User: The target is a DUF6299 domain-containing protein from Streptomyces.

Target sequence: MSLRHVAGAVVGATLLLGAAPAAGASSDPYGRLTIDRIGHLTRGAITLSGTYRCLRSSGPVFVSSSVSQGDPRVRHGVGGSLAVCDGTRHRWTNSAGSYGMYRRGRAHVEATVMELSATGLPLPHFHAVRRQDVTLVRG

Starting binder sequence: DEKKKEIIKNGFKIAIGALKAVGEDELAEVFEKIAELDLKEQIESLENMLKTEKLTLKGIYIINAMLVILKQQQ

A model of the two together, with the target as the first chain:
Amino acid sequence: MSLRHVAGAVVGATLLLGAAPAAGASSDPYGRLTIDRIGHLTRGAITLSGTYRCLRSSGPVFVSSSVSQGDPRVRHGVGGSLAVCDGTRHRWTNSAGSYGMYRRGRAHVEATVMELSATGLPLPHFHAVRRQDVTLVRG
Amino acid sequence: DEKKKEIIKNGFKIAIGALKAVGEDELAEVFEKIAELDLKEQIESLENMLKTEKLTLKGIYIINAMLVILKQQQ
């Protein structure tokens, strides 16, 4: 009796899925977010990067990212960084300890430009959301 | 340091409000307990949660935001 392994369909290399932000999730029509196609895996860390833009904000704004590799239901945070909403494009870089959880190759990344309210009635405001496959490389 | 404590306290208030608003009531209760710890332990606890817990995406994003606030105070 042989064991049969169902190979899940592997989405091809880099997809251009995130060319447009999710219109229904953003109330900032100028919000933009890109994720670099290459992520970096060092001995102790995973690093993701890209660009963002947001026009203005009234509360603190963060670029936050997450990654999954293998089981799509298992996601881990990959740091966050403070965002500046001034209408111009900025770079973001987020890192987290890897703890041996990631391997070279395809990973599924989601990132957001998320504003939180300072007033205590805060439904978060997403200026942009992007989902994209990246390739993790050593270094 | 009184300004640092006030910034941190306000950050947790904002994060807890956001968690409740997106339906993450259990995570919000965990944040209330973490808020009682010192800064180093707050950071360590949140980083450990990102590593070990099964979290929703919105939970992950709000944890990451709180870590940004905390790390600015180191």
């Amino acid at each position: 009796m042989s064991l049969r392994h169902v190979a899940g369909a592997v989405v091809g290399a880099t997809l251009l899925l995130g060319a447009a932000p999710a219109a229904g999730a953003s109330s900032d029509p100028y919000g933009r977010l890109t994720i670099d196609r290459i992520g970096h895996l060092t001995r102790g860390a995973i690093t993701l990067s890209g660009t963002y833009r947001c026009l203005r904000s009234s509360g603190p704004v963060f670029v936050s990212s997450s990654v999954s590799q293998g089981d799509p239901r298992v996601r881990h945070g990959v740091g966050g960084s403070l965002a500046v909403c001034d209408g111009t494009r900025h770079r973001w870089t987020n890192s987290a300890g890897s703890y041996g959880m990631y391997r070279r190759g395809r990973a599924h990344v989601e990132a957001t430009v998320m504003e939180l309210s300072a007033t205590g009635l805060p439904l978060p405001h997403f200026h942009a959301v992007r989902r994209q496959d990246v390739t993790l490389v050593r270094g | 340091d009184e300004k640092k404590k006030e910034i941190i306290k306000n950050g947790f208030k904002i994060a807890i409000g956001a968690l409740k608003a997106v339906g993450e009531d259990e995570l919000a209760e965990v944040f209330e307990k973490i808020a009682e710890l010192d800064l180093k332990e707050q950071i360590e606890s949140l980083e450990n949660m990102l590593k070990t817990e099964k979290l929703t995406l919105k939970g992950i994003y709000i944890i990451n935001a709180m870590l940004v606030i905390l790390k600015q105070q180191q």

Expert: Every structure and binding effect described here is a prediction, and none has been measured.

User: What does I14Y do in the binder's first helix?

Expert: I14Y is predicted to be very damaging. The isoleucine rests against target L116 and A118. Tyrosine keeps both, reaches target S117 and P122, and hydrogen-bonds to the backbone of S117 and A118. These added contacts do not explain the loss, though the ring may be awkward to accommodate. The starting design remains the current lead.

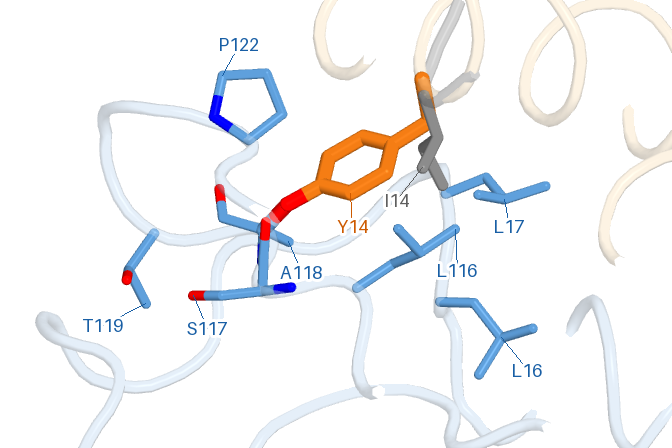
I14Y near target L116, S117, A118 and P122, with the old binder laid onto the new pose, the old side chain gray, the new one orange and target residues blue. Here and below, any dashes link polar atoms that lie close in one sampled model; some don't hold up in repeat predictions, and the text doesn't count them.

User: And I14E at the same position?

Expert: I14E is predicted to be tolerated, with no gain over the current lead. Glutamate trades target L116 and A118 for P60 and S117, while binder I60 loses contact with target R75. Position 14 apparently does not have to be hydrophobic.

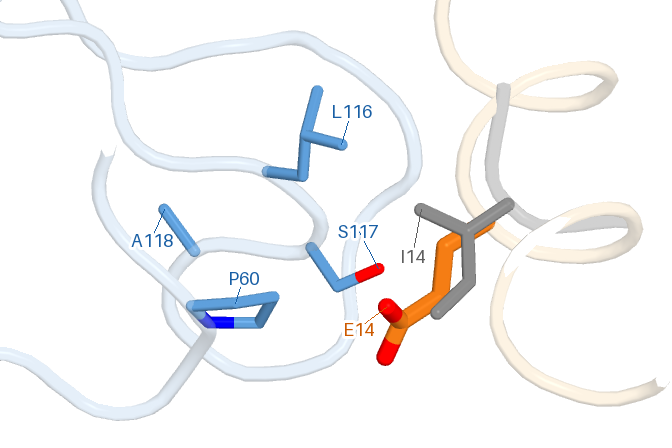
I14E with target P60, L116, S117 and A118.

User: How does I69V in helix 4 fare?

Expert: Predicted affinity falls with I69V. Either side chain touches target F62, but valine is a carbon shorter and may cover the ring less well. The hydrogen bond from the backbone of binder L50 to target H76 also disappears.

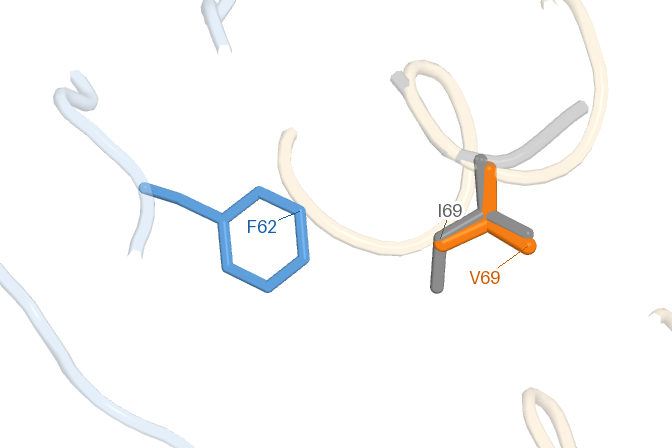
I69V beside target F62.

User: What about A18L in helix 1?

Expert: A18L is predicted to weaken binding greatly. The alanine only grazes target L116, P122 and P124, and with leucine the binder cannot be placed reliably. There may be too little room for a larger side chain, but there are no dependable new contacts to check that against.

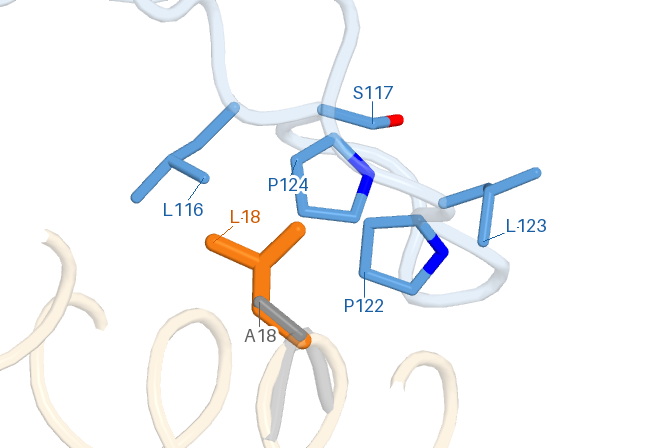
A18L laid onto the earlier design's pose, near target L116, P122 and P124.

User: What happens with A65V in helix 4?

Expert: The predicted effect of A65V is negative. Valine keeps alanine's contact with target F62 and adds M114, but binder Y61 and I62 both lose that methionine, and binder A21 loses target L123. New hydrogen bonds link binder A18 to target P122 and binder Y61 to target S64 and E110. They apparently do not make up for the disturbed packing.

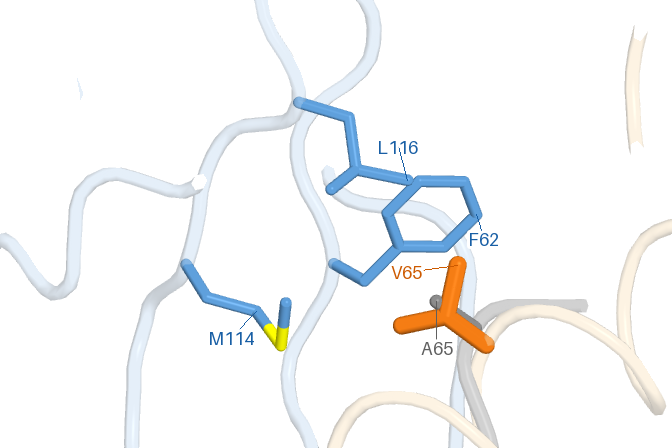
A65V with target F62, M114 and L116.

User: And Y61L, one turn earlier?

Expert: Predicted affinity falls sharply with Y61L. The tyrosine lies against target S64, S65, E110, T112 and M114 and hydrogen-bonds to S66 and E110. The leucine variant has no trustworthy bound arrangement. A plausible reason is that leucine offers no hydrogen-bonding group to this largely polar patch.

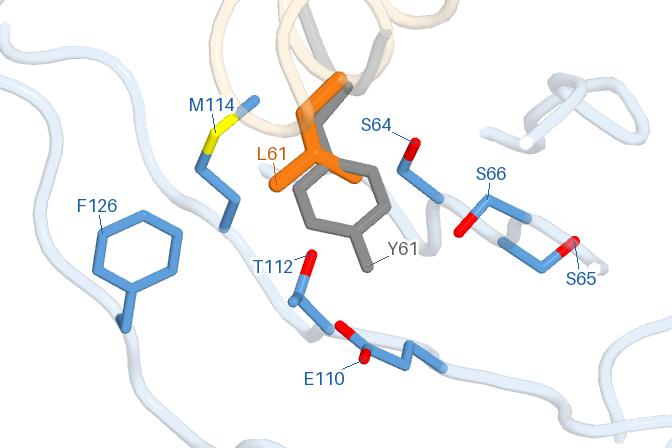
Y61L with target S64, S66, E110, T112 and M114.

User: What does G17M in helix 1 do?

Expert: G17M is predicted to be damaging. Glycine just brushes target P122, whereas methionine settles against it, and binder L57 gains contact with target E110. Nothing in these contacts accounts for the decline.

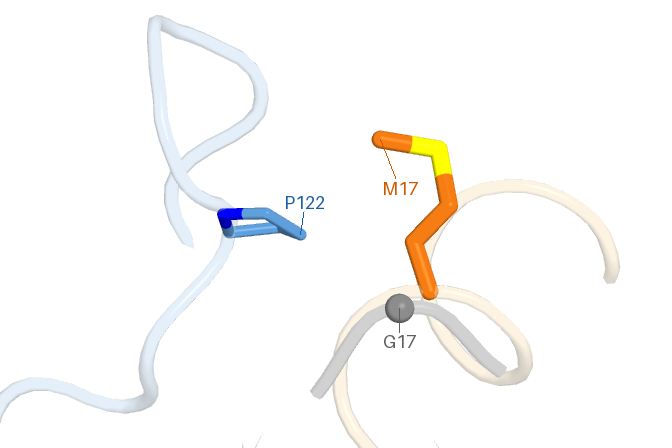
G17M beside target P122.

User: How about K51R in helix 3?

Expert: K51R is predicted to strengthen binding, and this variant becomes the current lead. Lysine lies against target Y99 and M101, while arginine contacts only Y99 in this trial. Its flat, charged guanidinium group may suit the aromatic ring better, though the contacts alone do not show why.

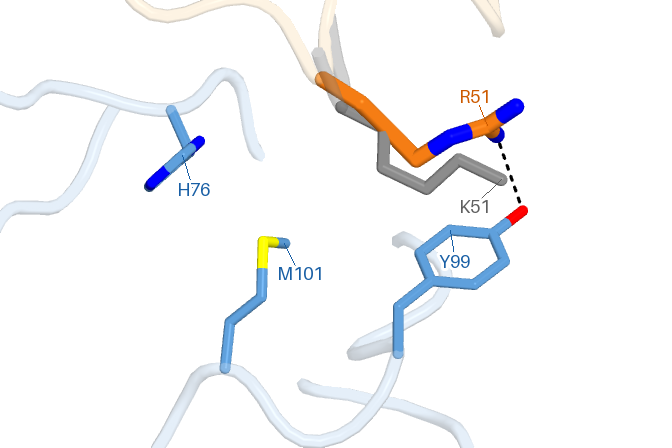
K51R with target H76, Y99 and M101.

User: With R51 in place, what does I62E in helix 4 do?

Expert: I62E has a strongly negative predicted effect. The isoleucine touches target M114, and the glutamate variant finds no reliable placement on the target. A charge is probably costly beside this nonpolar side chain.

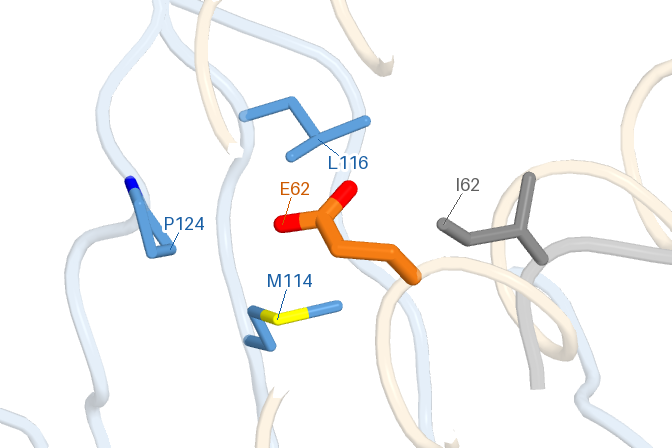
I62E with target M114, L116 and P124.

User: What about L57F, early in the same helix?

Expert: L57F is predicted to weaken binding severely. Leucine leans on target R75, whereas phenylalanine only skims target E110. Binder A21 also loses target P122, although binder Y61 gains target F126. The rigid ring seems unable to take over the leucine's packing.

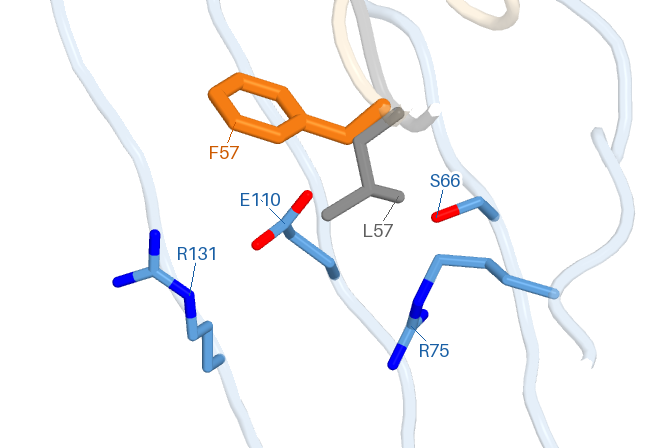
L57F with target S66, R75, E110 and R131.

User: How does L50N in helix 3 compare?

Expert: Predicted affinity rises with L50N, so the current lead is now K51R+L50N. In the previous lead, the leucine makes only glancing contact with target H76 and G77. Asparagine sits against G77, and its backbone hydrogen-bonds to H76, as the leucine's did in the starting design. The polar residue may help the main chain settle against this target strand.

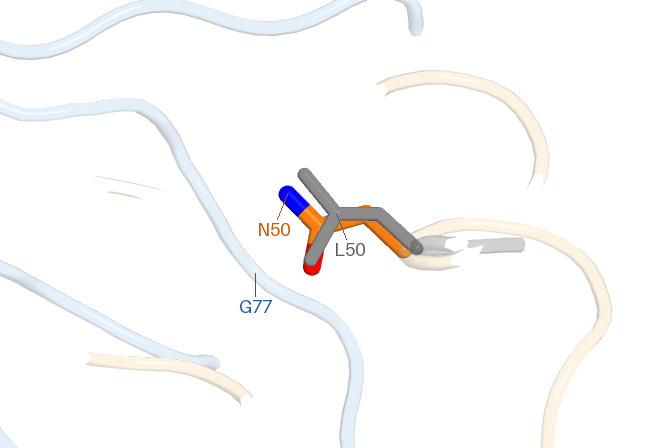
L50N beside target G77.

User: What does Y61T do on that background?

Expert: Y61T is predicted to be advantageous, making K51R+L50N+Y61T the current lead. Threonine gives up tyrosine's hydrogen bonds to target S66 and E110, forms one to T112, and nestles against S64, M114 and F126. Backbone-to-backbone hydrogen bonds appear between binder A18 and target P122, and between binder N50 and target G77. Binder L57 shifts from target R75 to T112, and binder A21 loses target P122 and L123.

Tyrosine and threonine both carry a hydroxyl that leucine lacks, so hydrogen bonding may matter more here than size. The leucine trial used an earlier lead, however, which limits the comparison.

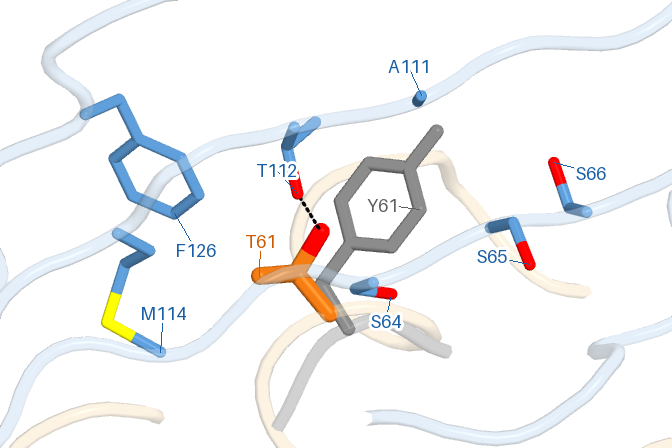
Y61T with target S64, S66, T112, M114 and F126.

User: And I62V next door?

Expert: I62V leaves predicted affinity about the same and is not carried forward. In the current lead, the isoleucine hardly reaches target M114, and valine has no consistent target contact. Together with the glutamate trial, this suggests that staying nonpolar matters more here than exact length.

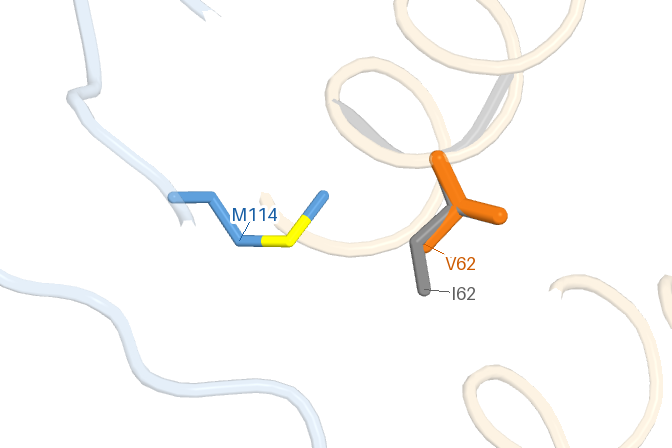
I62V near target M114.

User: Back in helix 1, what about I14M?

Expert: The predicted effect of I14M is neutral, so isoleucine stays. Contact moves from target L116 to P122, and binder A18 loses its backbone hydrogen bond with that proline. Position 14 accepts both methionine and glutamate, perhaps because flexible chains can adjust where a tyrosine ring cannot.

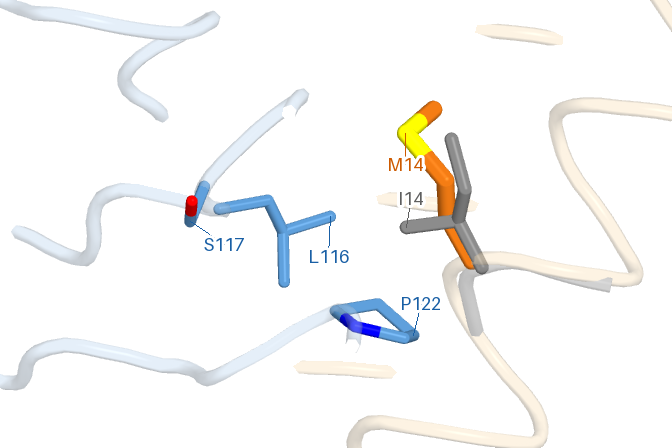
I14M with target L116, S117 and P122.

User: How does A65Y fare?

Expert: A65Y is predicted to weaken binding. Tyrosine extends beyond target F62 to M114 and L116, and binder V22 gains target F126. However, binder I69 loses target F62, and the backbone bond between binder A18 and target P122 breaks. As with valine, a larger residue here seems to gain contacts at its neighbours' expense.

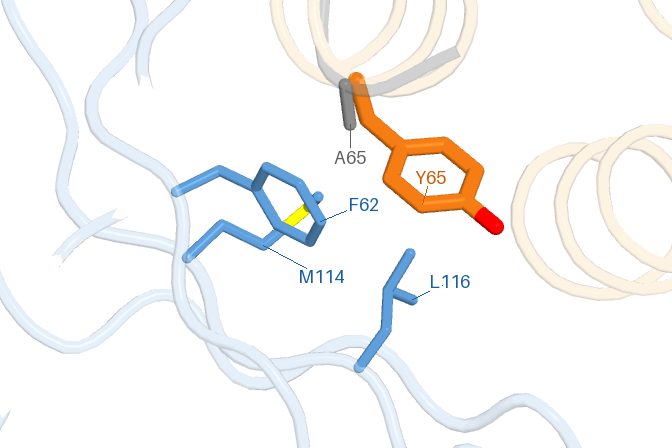
A65Y with target F62, M114 and L116.

User: What happens with N64Q in helix 4?

Expert: Predicted affinity falls with N64Q. Asparagine hydrogen-bonds to target S64 and to the backbone of S65 and G79. Glutamine still touches S64 and G79 but keeps only the bond to S65. Elsewhere, the backbone of binder L55 bonds to target R75, and binder I60 meets target H76. The extra carbon probably pushes the amide out of line with its partners.

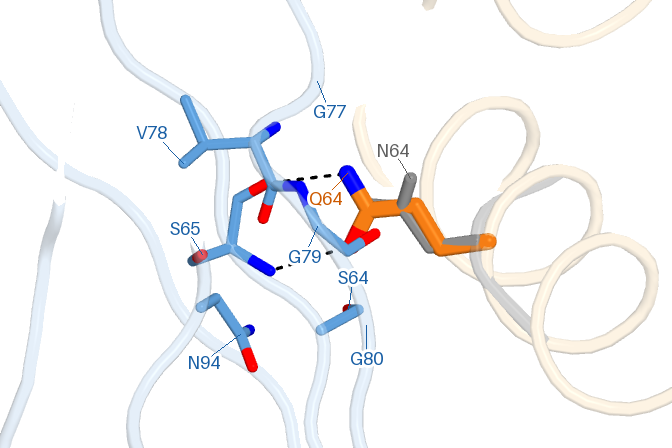
N64Q with target S64, S65 and G79.

User: And I60R in the same helix?

Expert: I60R is predicted to be highly damaging. Isoleucine fits against target S66, R75 and G77. Arginine forms a salt bridge with target E110 but lies against R75, bringing two positive charges together. Binder L57 gains target V129, while binder I14 loses target L116 and binder A18 loses its bond with target P122. Repulsion and lost packing likely outweigh the salt bridge.

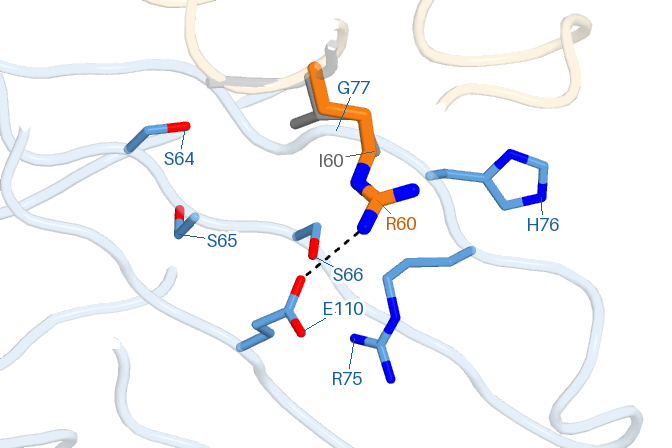
I60R with target S66, R75, G77 and E110.

User: What does K54E do in the loop before helix 4?

Expert: K54E is predicted to be tolerated, and the current lead is unchanged. Lysine has no lasting contact with the target, and glutamate only brushes target R73. The position is probably too peripheral for a charge reversal to matter.

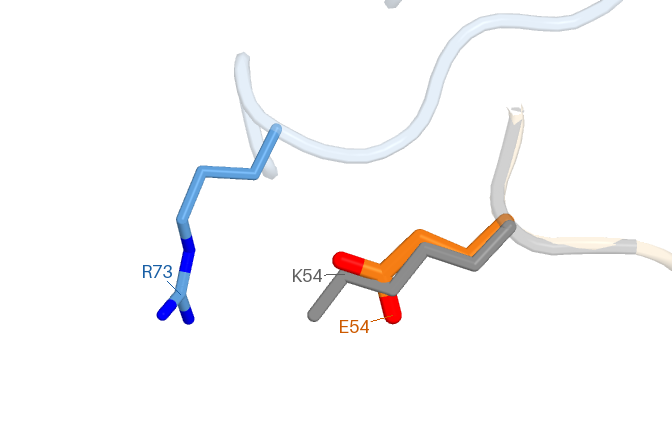
K54E near target R73.

User: How about V68R in helix 4?

Expert: Predicted affinity holds roughly steady with V68R, so valine is kept. Valine touches target F62, G80 and S81. Arginine contacts F62 and L82 and hydrogen-bonds to the backbone of G80, while the backbone of binder L55 bonds to target R75. The arginine's hydrocarbon stem may stand in for valine against the ring.

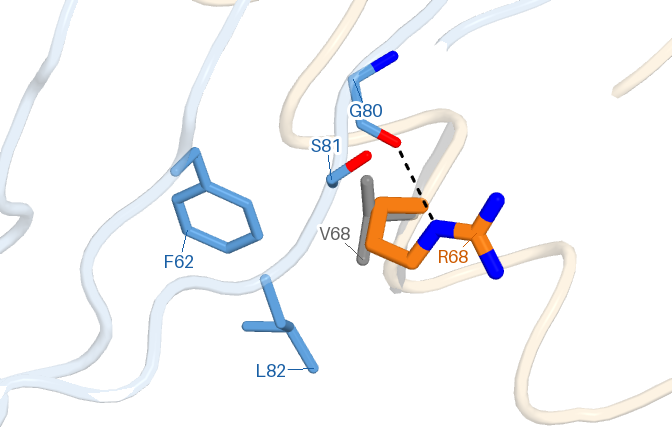
V68R with target F62, G80, S81 and L82.

User: Which design is best overall?

Expert: The best carries L50N+K51R+Y61T. Its predicted binding is far stronger than that of the starting design, and its interface is modelled with confidence.

Final binder sequence: DEKKKEIIKNGFKIAIGALKAVGEDELAEVFEKIAELDLKEQIESLENMNRTEKLTLKGITIINAMLVILKQQQ

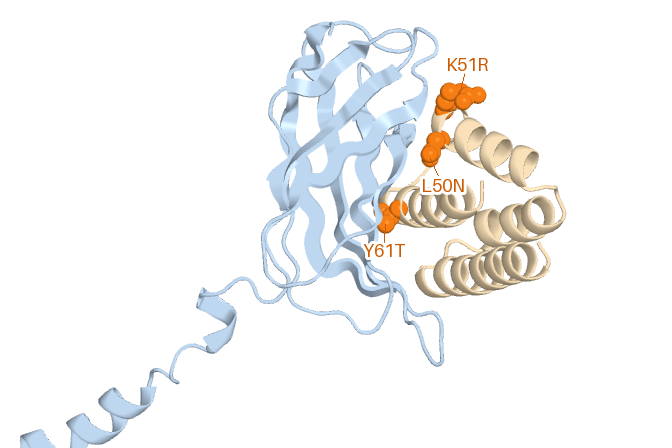
The whole final complex, with the target pale blue, the binder pale orange and the side chains that differ from the start as orange spheres.

User: What does this target want from a binder?

Expert: The predictions favor an interface carried by binder helix 4, with compact polar residues at its centre. Binder T61 hydrogen-bonds to target T112, and binder N64 has the reach to bond with target S64, S65 and G79. Aliphatic residues flank them: binder L57 and I60 on one side, and binder A65, V68 and I69 around target F62 on the other. Position 65 does best small, and position 69 prefers isoleucine to valine.

In helix 3, the predictions favor binder N50 against target H76 and G77, and binder R51 against target Y99 and, in the final complex, M101. In helix 1, they favor keeping binder G17 and A18 small near target P122. Binder positions 14, 54, 62 and 68 allow some variation, though none tried brings a predicted gain.

The predictions argue against added bulk at binder positions 17, 18 and 65, the aromatic rings tried at 14 and 57, leucine at 61 and a longer amide at 64. They also disfavor a negative charge at binder position 62 near target M114, and a positive charge at binder position 60 beside target R75.